Substituting a Helical Minibinder Against an HhH-GPD Domain Protein

A tyrosine on a surface helix, its ring open to solvent, is the most distinctive feature of the site studied here. An aromatic ring of this kind invites greasy side chains, yet lysines and a glutamate surround it, so a binder must also answer charge with charge. The target is an HhH-GPD domain-containing protein from Parvarchaeum; the family is best known for enzymes that repair damaged DNA bases. The structures and outcomes below were computed, not measured, and real molecules may behave differently.

Target sequence: MKDNELKLFGSEIKTEAERFAKLCKKGKRWGGNAVLIILDSCLDSTGLNYFTVVLPKVNYFREKYIKSGKVLNCSDFSKINKNELLTLFKNKRVWAAMKEICKVISKKDPKKSEIEALKEWAKNADPFKFKEDEIGRIKGVGLSTFQYLRIQSGVDTIMPDKVIMNWITRNFKPLKNPYECISEGMKISKRYGISQTELCWSIWIKESGELNRIKIE

Starting binder, 68 residues: MSMSEEEREKELRLAKQLLMFQIQDVEQIIQQIKDSGGNGEINEELMEDLMELMMLIMKTIMEIIRLL

Computed backbone of the complex, before any changes:
């Protein structure tokens, strides 16, 4: 029993994956800053290397706009000049999607923090009806991005991105579609006694080749 | 009036970092052009994106020079 999850990834990957998964479960990615969580999710939607491309851009945004106090919350995102955003990442679709997600969160219950609003949305959101969801129907928000935002908002689930789907196909069975990826990922997580979120982080860390970089940080 | 040395060094570091991100964006656009297989509409849009990015890169370089 103890060896099932170690056979799958090894202890070093498991340690780091558990760390990321715990932060996700607690809503503590990026210290619980909703703007940074949304940015992380939107940048990740492009398929760029998460650890070498996405994370550095999110850190830049944190330093330039969050730590300076220029952006305090989701409604402040609209204050950033479009050319500054395109200077950070030349992708209009990503910024348009982020703007719309920020608008949805900024209009939630003012008695709740934005991370609480994200957690409430994520708990109630249905990936099998994501195109009817207030965030899922936003142009530029695909099922993968939708699920990743839910993971970062504390939901134990599977992101059916290319990396996860390819890993499951190679090690378990062919997948017909991303919805089957979610279902099969849940079965695998039960089989090995790890959370779905931990399974995703284990696969992402393993397939990235960046374990040594992550361990030092 | 004058920026503190510490603030100047931080802004310079951030500007240099931004230039590296923009170079990554250039490489991505070039790869997308290669992957388009000669599709004229896709290439025209990507070329427009590349031209706009080159102007943003110039602004970043000018900011780096200003901070030296």
């Amino acid at each position: 029993m103890k060896d099932n999850e170690l056979k799958l990834f090894g202890s070093e990957i498991k340690t780091e994956a558990e760390r990321f998964a715990k932060l996700c479960k607690k809503g503590k990615r990026w210290g619980g800053n909703a703007v940074l969580i949304i940015l992380d999710s939107c940048l990740d939607s492009t398929g760029l290397n998460y650890f070498t491309v996405v994370l550095p851009k999110v850190n830049y945004f944190r330093e330039k706009y969050i730590k300076s106090g220029k952006v305090l919350n989701c409604s402040d995102f609209s204050k950033i000049n479009k050319n500054e955003l395109l200077t950070l990442f030349k992708n209009k679709r990503v910024w348009a999607a982020m703007k719309e997600i920020c608008k949805v969160i900024s209009k939630k219950d003012p008695k709740k923090s934005e991370i609480e609003a994200l957690k409430e949305w994520a708990k109630n959101a249905d990936p099998f009806k994501f195109k009817e969801d207030e965030i899922g129907r936003i142009k530029g928000v695909g099922l993968s991005t939708f699920q990743y935002l839910r993971i970062q908002s504390g939901v134990d689930t599977i992101m059916p991105d290319k990396v996860i789907m390819n890993w499951i196909t190679r090690n378990f069975k062919p997948l017909k579609n991303p919805y089957e990826c979610i279902s099969e990922g849940m079965k695998i997580s039960k089989r090995y006694g790890i959370s779905q979120t931990e399974l995703c982080w284990s696969i992402w860390i393993k397939e990235s080749g960046e374990l040594n970089r992550i361990k030092i940080e | 009036m004058s920026m503190s040395e510490e603030e100047r060094e931080k802004e310079l570091r951030l500007a240099k970092q931004l230039l590296m991100f923009q170079i990554q964006d250039v490489e991505q656009i070039i790869q997308q052009i290669k992957d388009s297989g000669g599709n004229g509409e896709i290439n025209e849009e990507l070329m427009e994106d590349l031209m706009e990015l080159m102007m943003l890169i110039m602004k970043t370089i000018m900011e780096i020079i200003r901070l030296l």

The tyrosine is the target's Tyr60. Near it lie the target's Pro56, Lys57, Glu63 and Lys64, with Thr87, Leu88 and Lys90 on a neighboring stretch. In the starting binder, helix 1 supplied Leu14, Leu18 and Phe21 to the tyrosine, while Glu11, Arg13 and Asp25 paired with target Lys64, Glu63 and Lys57. Helix 2 offered Asp49 and Glu52 to target Lys90. Each candidate below was compared with the parent, meaning the best design up to that point.

1. Consider Phe21→Leu/Glu27→Gln, a candidate predicted to leave binding about the same, so the parent stayed. Phe21, on helix 1, had rested against the target's Pro56, Lys57, Tyr60 and Leu88. Leu21 kept all of these but Leu88. Residue 27 had no steady contact in either form. Leucine is smaller than phenylalanine but still hydrophobic, which may be why little changed.

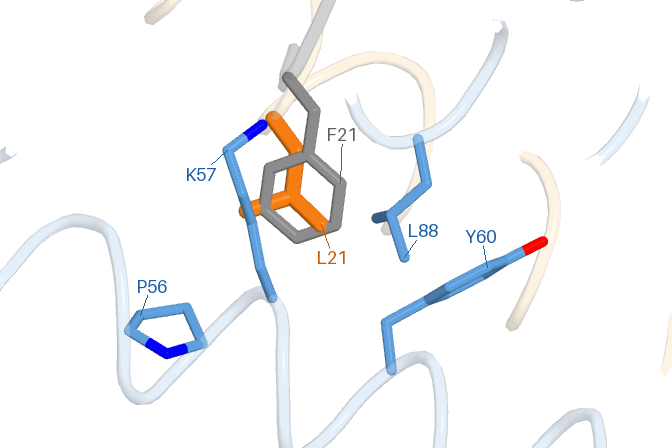
Close-up of Phe21→Leu, with the old side chain in gray, the new one in orange and target residues Pro56, Lys57, Tyr60 and Leu88 in blue. Only one of the repeated predictions is pictured each time, with dashes for its possible hydrogen bonds; the description keeps to bonds found in a majority of the models.

2. With Phe21→Trp/Gln22→Asn/Gln28→Glu in place, binding to the target was predicted to be far weaker than for the parent, which was retained. All three sites are on helix 1. Phe21 had covered target Pro56 and Tyr60, Gln22 had touched Thr87, and Gln28 had met Leu48. The model could not place the new side chains reliably, so their contacts are unknown. The greater bulk of tryptophan may have been hard to fit, though the three changes cannot be separated.

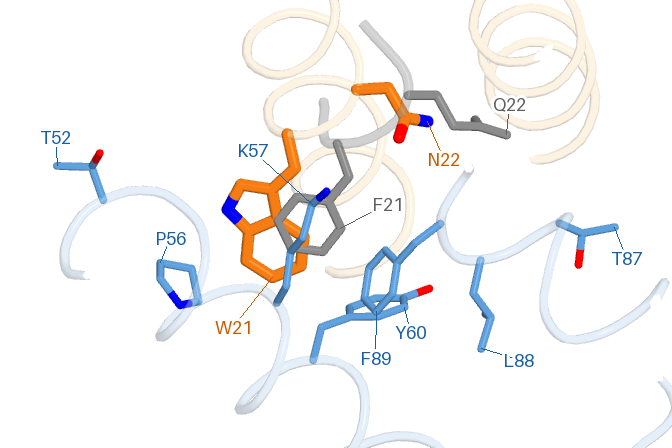
Close-up of Phe21→Trp and Gln22→Asn, with target residues including Pro56, Tyr60, Thr87 and Leu88.

3. Under Lys10→Arg/Leu18→Trp/Asp49→Tyr, the interface with the target was expected to become much weaker, and the parent was kept. Leu18 had sat against target Tyr60, Thr87 and Leu88, and Lys10 had only brushed Glu63. On helix 2, Asp49 had formed a salt bridge with target Lys90. No trustworthy placement emerged for the replacements. Tyrosine carries no negative charge to offer that lysine, a likely part of the loss.

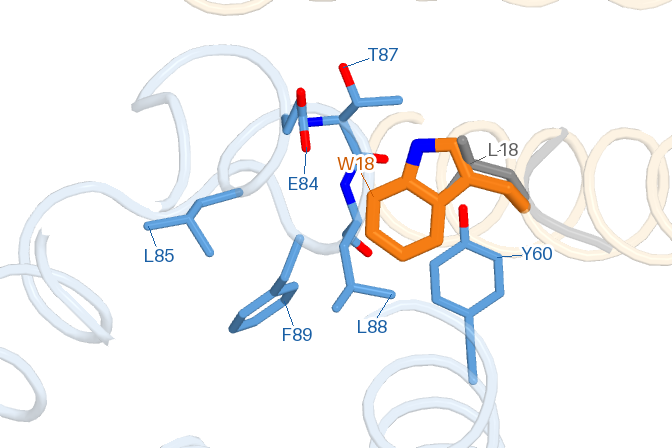
Close-up of Leu18→Trp, laid onto the earlier design's pose, with target residues including Tyr60, Thr87 and Leu88.

4. With Gln22→His/Gln24→Ser/Glu45→Phe/Leu53→Lys, the binder was predicted to rank far below the parent, which remained in use. Gln22 had touched target Thr87, Gln24 had made light contact around Thr52, Val53 and Lys57, and Leu53 on helix 2 had leaned on Lys90. Glu45 had no steady contact. The new contacts could not be read with confidence. A lysine at position 53 would bring positive charge toward target Lys90, which may have counted against the candidate.

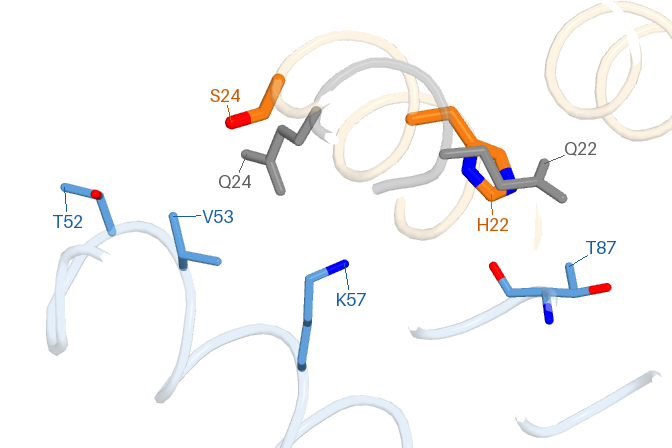
Close-up of Gln22→His and Gln24→Ser, with target residues Thr52, Val53, Lys57 and Thr87.

5. For Leu53→Trp/Leu56→Pro, predicted binding to the target was far lower, and the parent carried on unchanged. Both residues belong to helix 2, where Leu53 had rested on target Lys90 and Leu56 on Leu86. Where the new side chains would sit remained uncertain. Proline fits poorly inside a helix, so the second substitution may have disturbed the segment that presents these residues.

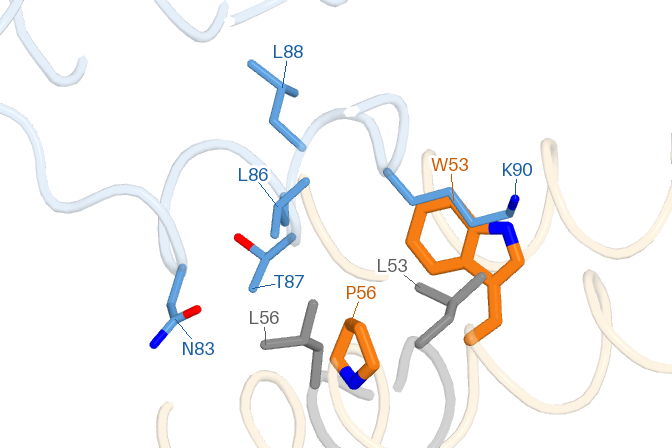
Close-up of Leu56→Pro and Leu53→Trp, with target residues including Leu86, Thr87 and Lys90.

6. Across both helices, Leu18→Arg/Gln24→His/Glu52→Asp/Leu53→Pro in the binder: predicted to weaken binding to the target severely, leaving the parent in place. Leu18 had filled the space beside target Tyr60, Thr87 and Leu88. Gln24 had made only light contact, Glu52 had bridged to Lys90 and Lys92, and Leu53 had touched Lys90. The replacements had no dependable pose. Arginine puts a charge where an uncharged, hydrophobic side chain had been, a plausible contributor among four changes.

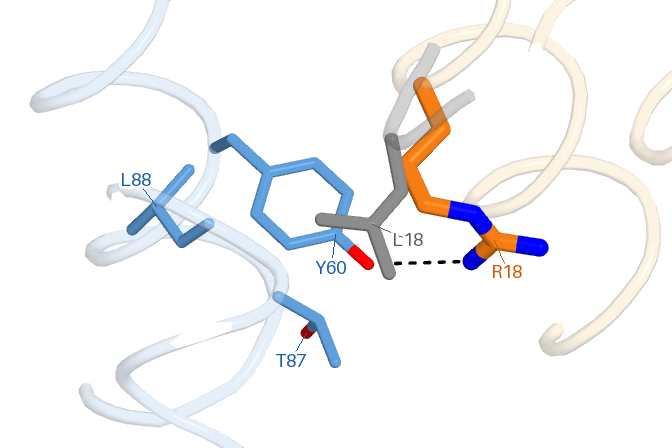
Close-up of Leu18→Arg, with target residues Tyr60, Thr87 and Leu88.

7. Consider Ser2→Asn/Lys10→Glu/Gln28→Ile, a candidate predicted to worsen binding, so the parent was not replaced. Residue 2, in the leading loop, touched nothing steadily before or after. Glu10 placed a negative charge close to target Glu63, where Lys10 had made slight contact. Ile28 still met target Leu48, as Gln28 had. Like charges repel, which would count against Glu10, but the contacts do not settle which change mattered.

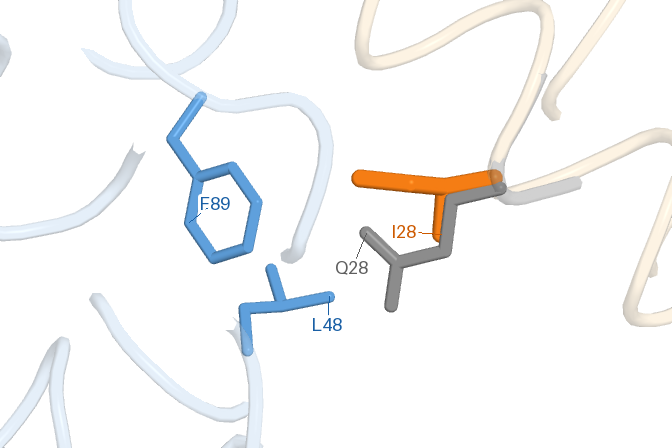
Close-up of Gln28→Ile, with target residues Leu48 and Phe89.

8. With Ser4→Thr/Gln17→Met in place, binding to the target was predicted to be weaker than for the parent, which was kept. Residue 4 had no steady contact in either form. On helix 1, Gln17 had only grazed target Tyr60, whereas Met17 lay firmly against it. Elsewhere, binder Glu52 lost its salt bridge with target Lys92, and this lost charge pairing may have outweighed the gain.

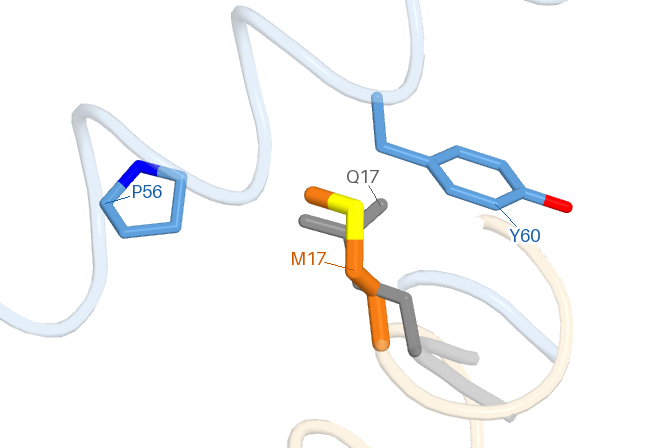
Close-up of Gln17→Met, with target residues Pro56 and Tyr60.

9. Under Phe21→Leu/Val26→Ala/Glu63→Lys, the interface with the target was expected to become stronger, and this candidate became the new parent. Leu21 kept target Pro56, Lys57 and Tyr60 but gave up Leu88. Residue 26 had no steady contact before or after, and binder Lys63 came near target Lys64, a like-charge approach. Binder Gln22 and Gln24 gained side-chain hydrogen bonds to the backbone of target Thr87 and Thr52. Those bonds may have helped, but they also appeared in the first candidate, so they do not explain the gain alone.

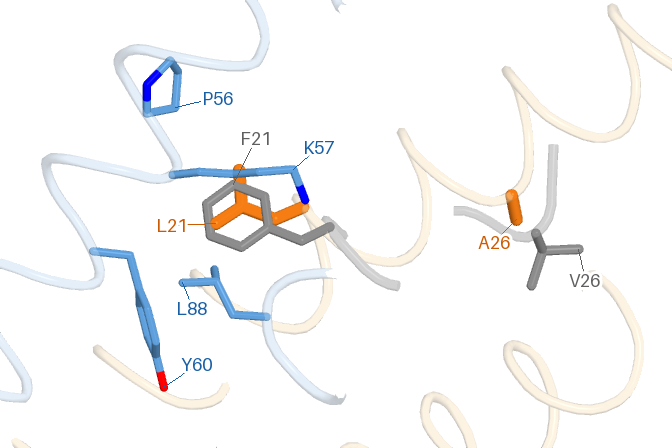
Close-up of Phe21→Leu and Val26→Ala, with target residues Pro56, Lys57, Tyr60 and Leu88.

10. With Leu18→Glu/Leu21→Val/Gln22→His/Lys63→Tyr, the binder was predicted to rank far below the parent, which was retained. Leu18 had lain against target Tyr60, Thr87 and Leu88, and Leu21 against Pro56, Lys57 and Tyr60. Gln22 had hydrogen-bonded to the backbone of target Thr87, while binder Lys63 had sat near target Lys64. The new arrangement could not be resolved. Glutamate's charge suits a hydrophobic contact poorly, which may be one cause of the drop.

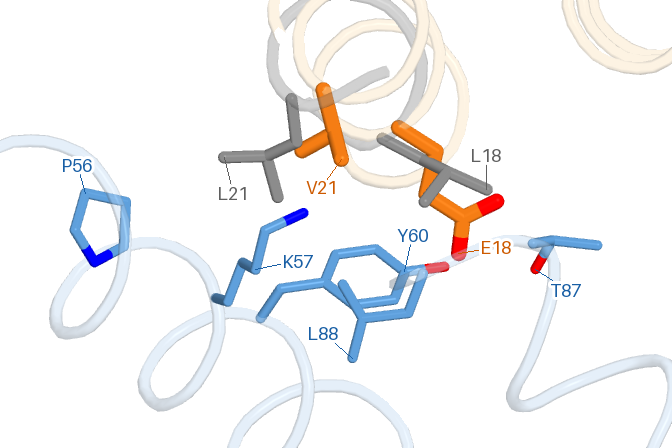
Close-up of Leu21→Val and Leu18→Glu, laid onto the earlier design's pose, with target residues including Pro56, Tyr60 and Leu88.

11. For Arg13→Pro/Leu18→Met/Leu56→Phe, predicted binding to the target was far lower, and the parent held its place. Met18 kept every contact Leu18 had made, with target Tyr60, Thr87 and Leu88. Phe56 stayed on Thr87 but lost Lys90, and Pro13 lost the slight contact Arg13 had made with Glu63. These are small differences for so large a fall. Proline's poor fit within helix 1 is a likelier reason, though not an isolated one.

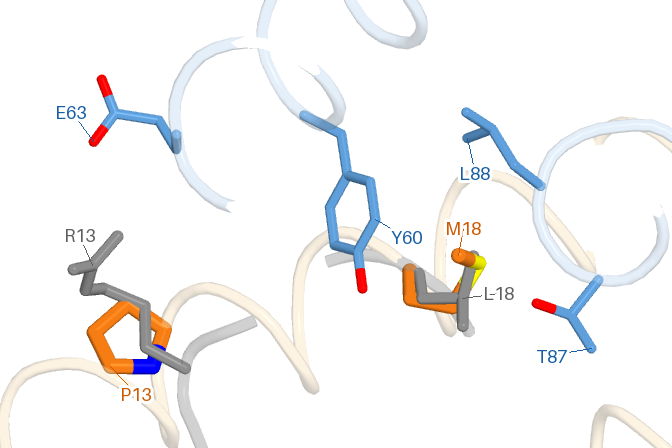
Close-up of Leu18→Met and Arg13→Pro, with target residues Tyr60, Glu63, Thr87 and Leu88.

12. On helix 1, Gln17→Met/Glu27→Gln in the binder: predicted to leave binding to the target much as it was, so the parent went forward unaltered. Gln17 and Met17 both rested on target Tyr60, and residue 27 stayed free of steady contact. Binder Leu14 gained target Glu63, while binder Leu56 lost Lys90. With the main contact at position 17 preserved, a small effect is unsurprising.

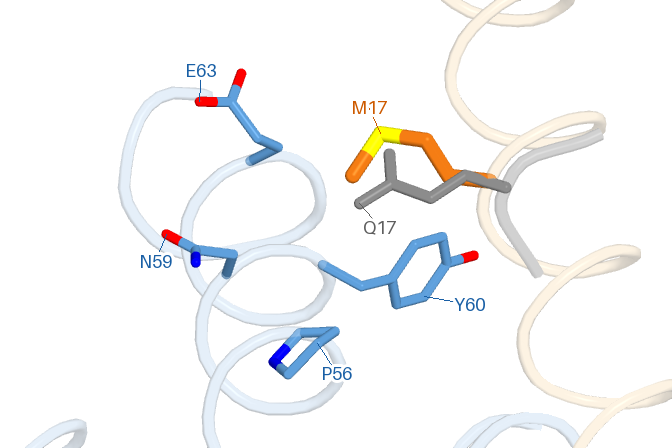
Close-up of Gln17→Met, with target residues Pro56, Asn59, Tyr60 and Glu63.

13. Consider Met1→Ser/Ser4→Thr/Gln17→Met/Met55→Gln, a candidate predicted to leave binding about the same; the parent was kept. Residues 1, 4 and 55 had no steady contact with the target in either form. Met17 again covered target Tyr60, as Gln17 had. Leu14 again gained Glu63 and Leu56 again lost Lys90. Most of the changes lay away from the interface, which may explain the even result.

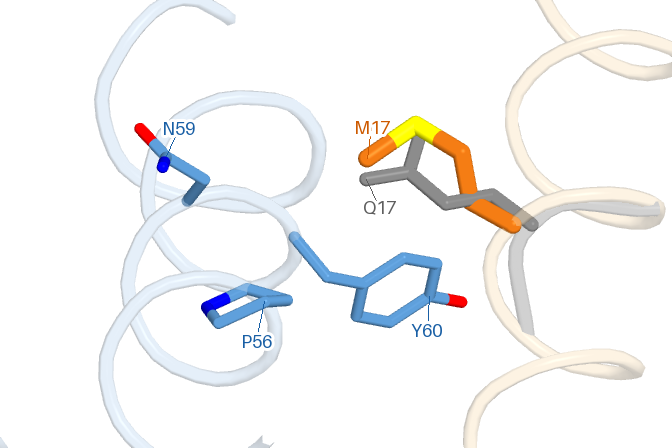
Close-up of Gln17→Met, with target residues Pro56, Asn59 and Tyr60.

14. With Ser2→Asn/Gln17→Met/Met20→Ala/Leu53→Gln in place, binding to the target was predicted to be stronger than for the parent, and all four substitutions were carried forward. Residues 2 and 20 made no steady contact before or after. Met17 kept target Tyr60, and Leu14 gained Glu63. Gln53 touched Lys90 lightly, where Leu53 in this parent had no steady contact. These modest shifts do not show which substitution mattered.

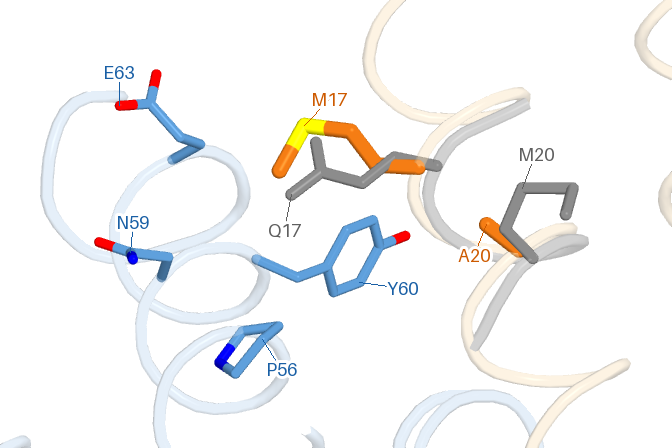
Close-up of Gln17→Met and Met20→Ala, with target residues Pro56, Asn59, Tyr60 and Glu63.

15. Under Lys10→Glu/Gln28→Ile, the interface with the target was expected to become stronger, and the candidate became the parent. Ile28 rested against target Val53, where Gln28 had lost any steady contact. That pairing of hydrophobic side chains may have helped. Glu10 again approached target Glu63, an apparent cost. The same pair, joined by Ser2→Asn, had been predicted to weaken an earlier parent, so its value seems to depend on the surrounding sequence.

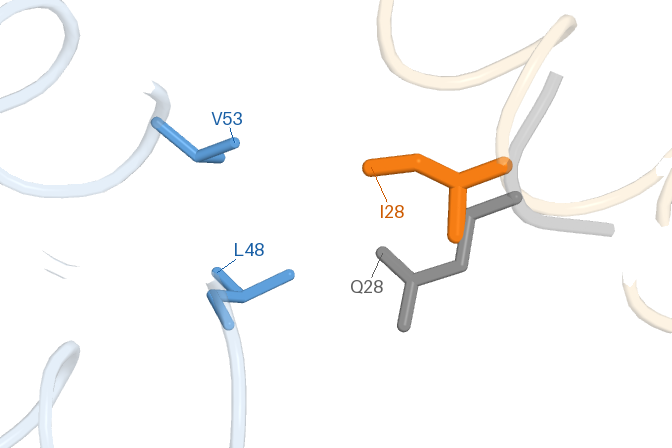
Close-up of Gln28→Ile, with target residues Leu48 and Val53.

16. With Leu14→Ile/Glu52→Pro/Leu56→Ala, the binder was predicted to rank far below the parent, which was kept. Ile14 preserved contact with target Tyr60, Glu63 and Lys64. Pro52 still touched Lys90 but could not form the salt bridge Glu52 had made, and Asp49 lost its own bridge to the same lysine. Ala56 no longer reached Thr87 or Lys90. The loss of both charge pairings with Lys90 probably contributed.

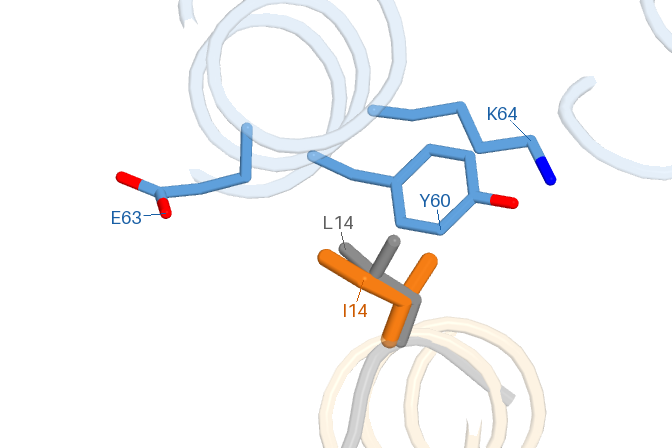
Close-up of Leu14→Ile, with target residues Tyr60, Glu63 and Lys64.

17. For Leu14→Val/Met17→Tyr/Ile28→Val/Asp49→Leu, predicted binding to the target was far lower, and the parent stood. Tyr17 gained hydrogen bonds to target Asn59 and the backbone of Pro56 while staying on Tyr60. Against that, Val14 lost Glu63, Val28 lost Val53, and Leu49 lost the salt bridge to Lys90. Leucine cannot replace aspartate's charge, which may be part of why the new bonds did not compensate.

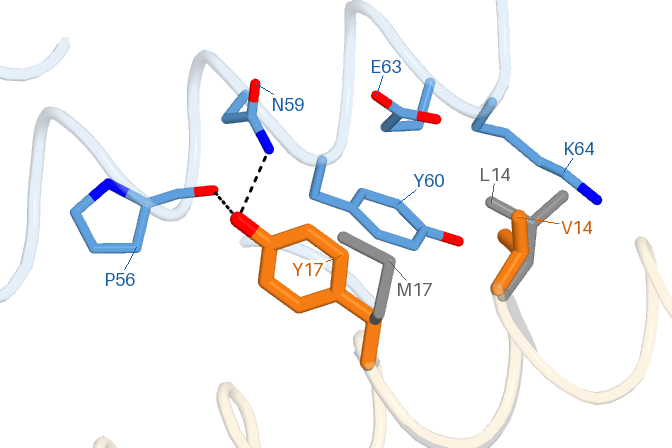
Close-up of Met17→Tyr and Leu14→Val, with target residues Pro56, Asn59, Tyr60, Glu63 and Lys64.

The best design overall was therefore the fifteenth candidate, which was predicted to bind far better than the starting binder. It combined the substitutions carried forward from candidates 9, 14 and 15.

Final binder: MNMSEEEREEELRLAKMLLALQIQDAEIIIQQIKDSGGNGEINEELMEDLMEQMMLIMKTIMKIIRLL

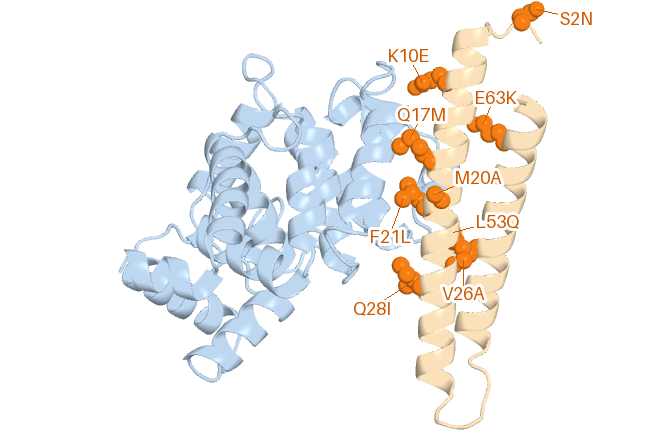
The whole final complex, with the target in pale blue, the binder in pale orange and the side chains that differ from the start as orange spheres.

What this target wants from a binder, as far as the predictions go, is a greasy strip on helix 1 flanked by well-placed charges. Positions 14, 17, 18 and 21 carry the strip against target Tyr60. Leucine served at 14, 18 and 21, and methionine was accepted at 17, although its own benefit was never isolated. The predictions favor keeping charge and tryptophan away from position 18, since every candidate carrying them there fell sharply, always alongside other changes.

On helix 2, the predictions favor acids at positions 49 and 52, facing target Lys90. Both candidates that replaced Asp49 with an uncharged residue fared far worse, again in company. Glu11, Arg13 and Asp25 offer matching charges to target Lys64, Glu63 and Lys57; of these, only Arg13 was tested, and only beside other changes. Gln22 and Gln24 suit the exposed backbone at Thr87 and Thr52. Isoleucine at position 28 can meet Val53, but its worth appeared to depend on context.

Proline is best avoided within either helix: all four candidates that introduced one were predicted to be far weaker, though never through proline alone. Finally, a good contact does not guarantee a better binder. Tyr17 gained hydrogen bonds in a candidate that fell far behind, so a new contact should be weighed against those lost elsewhere.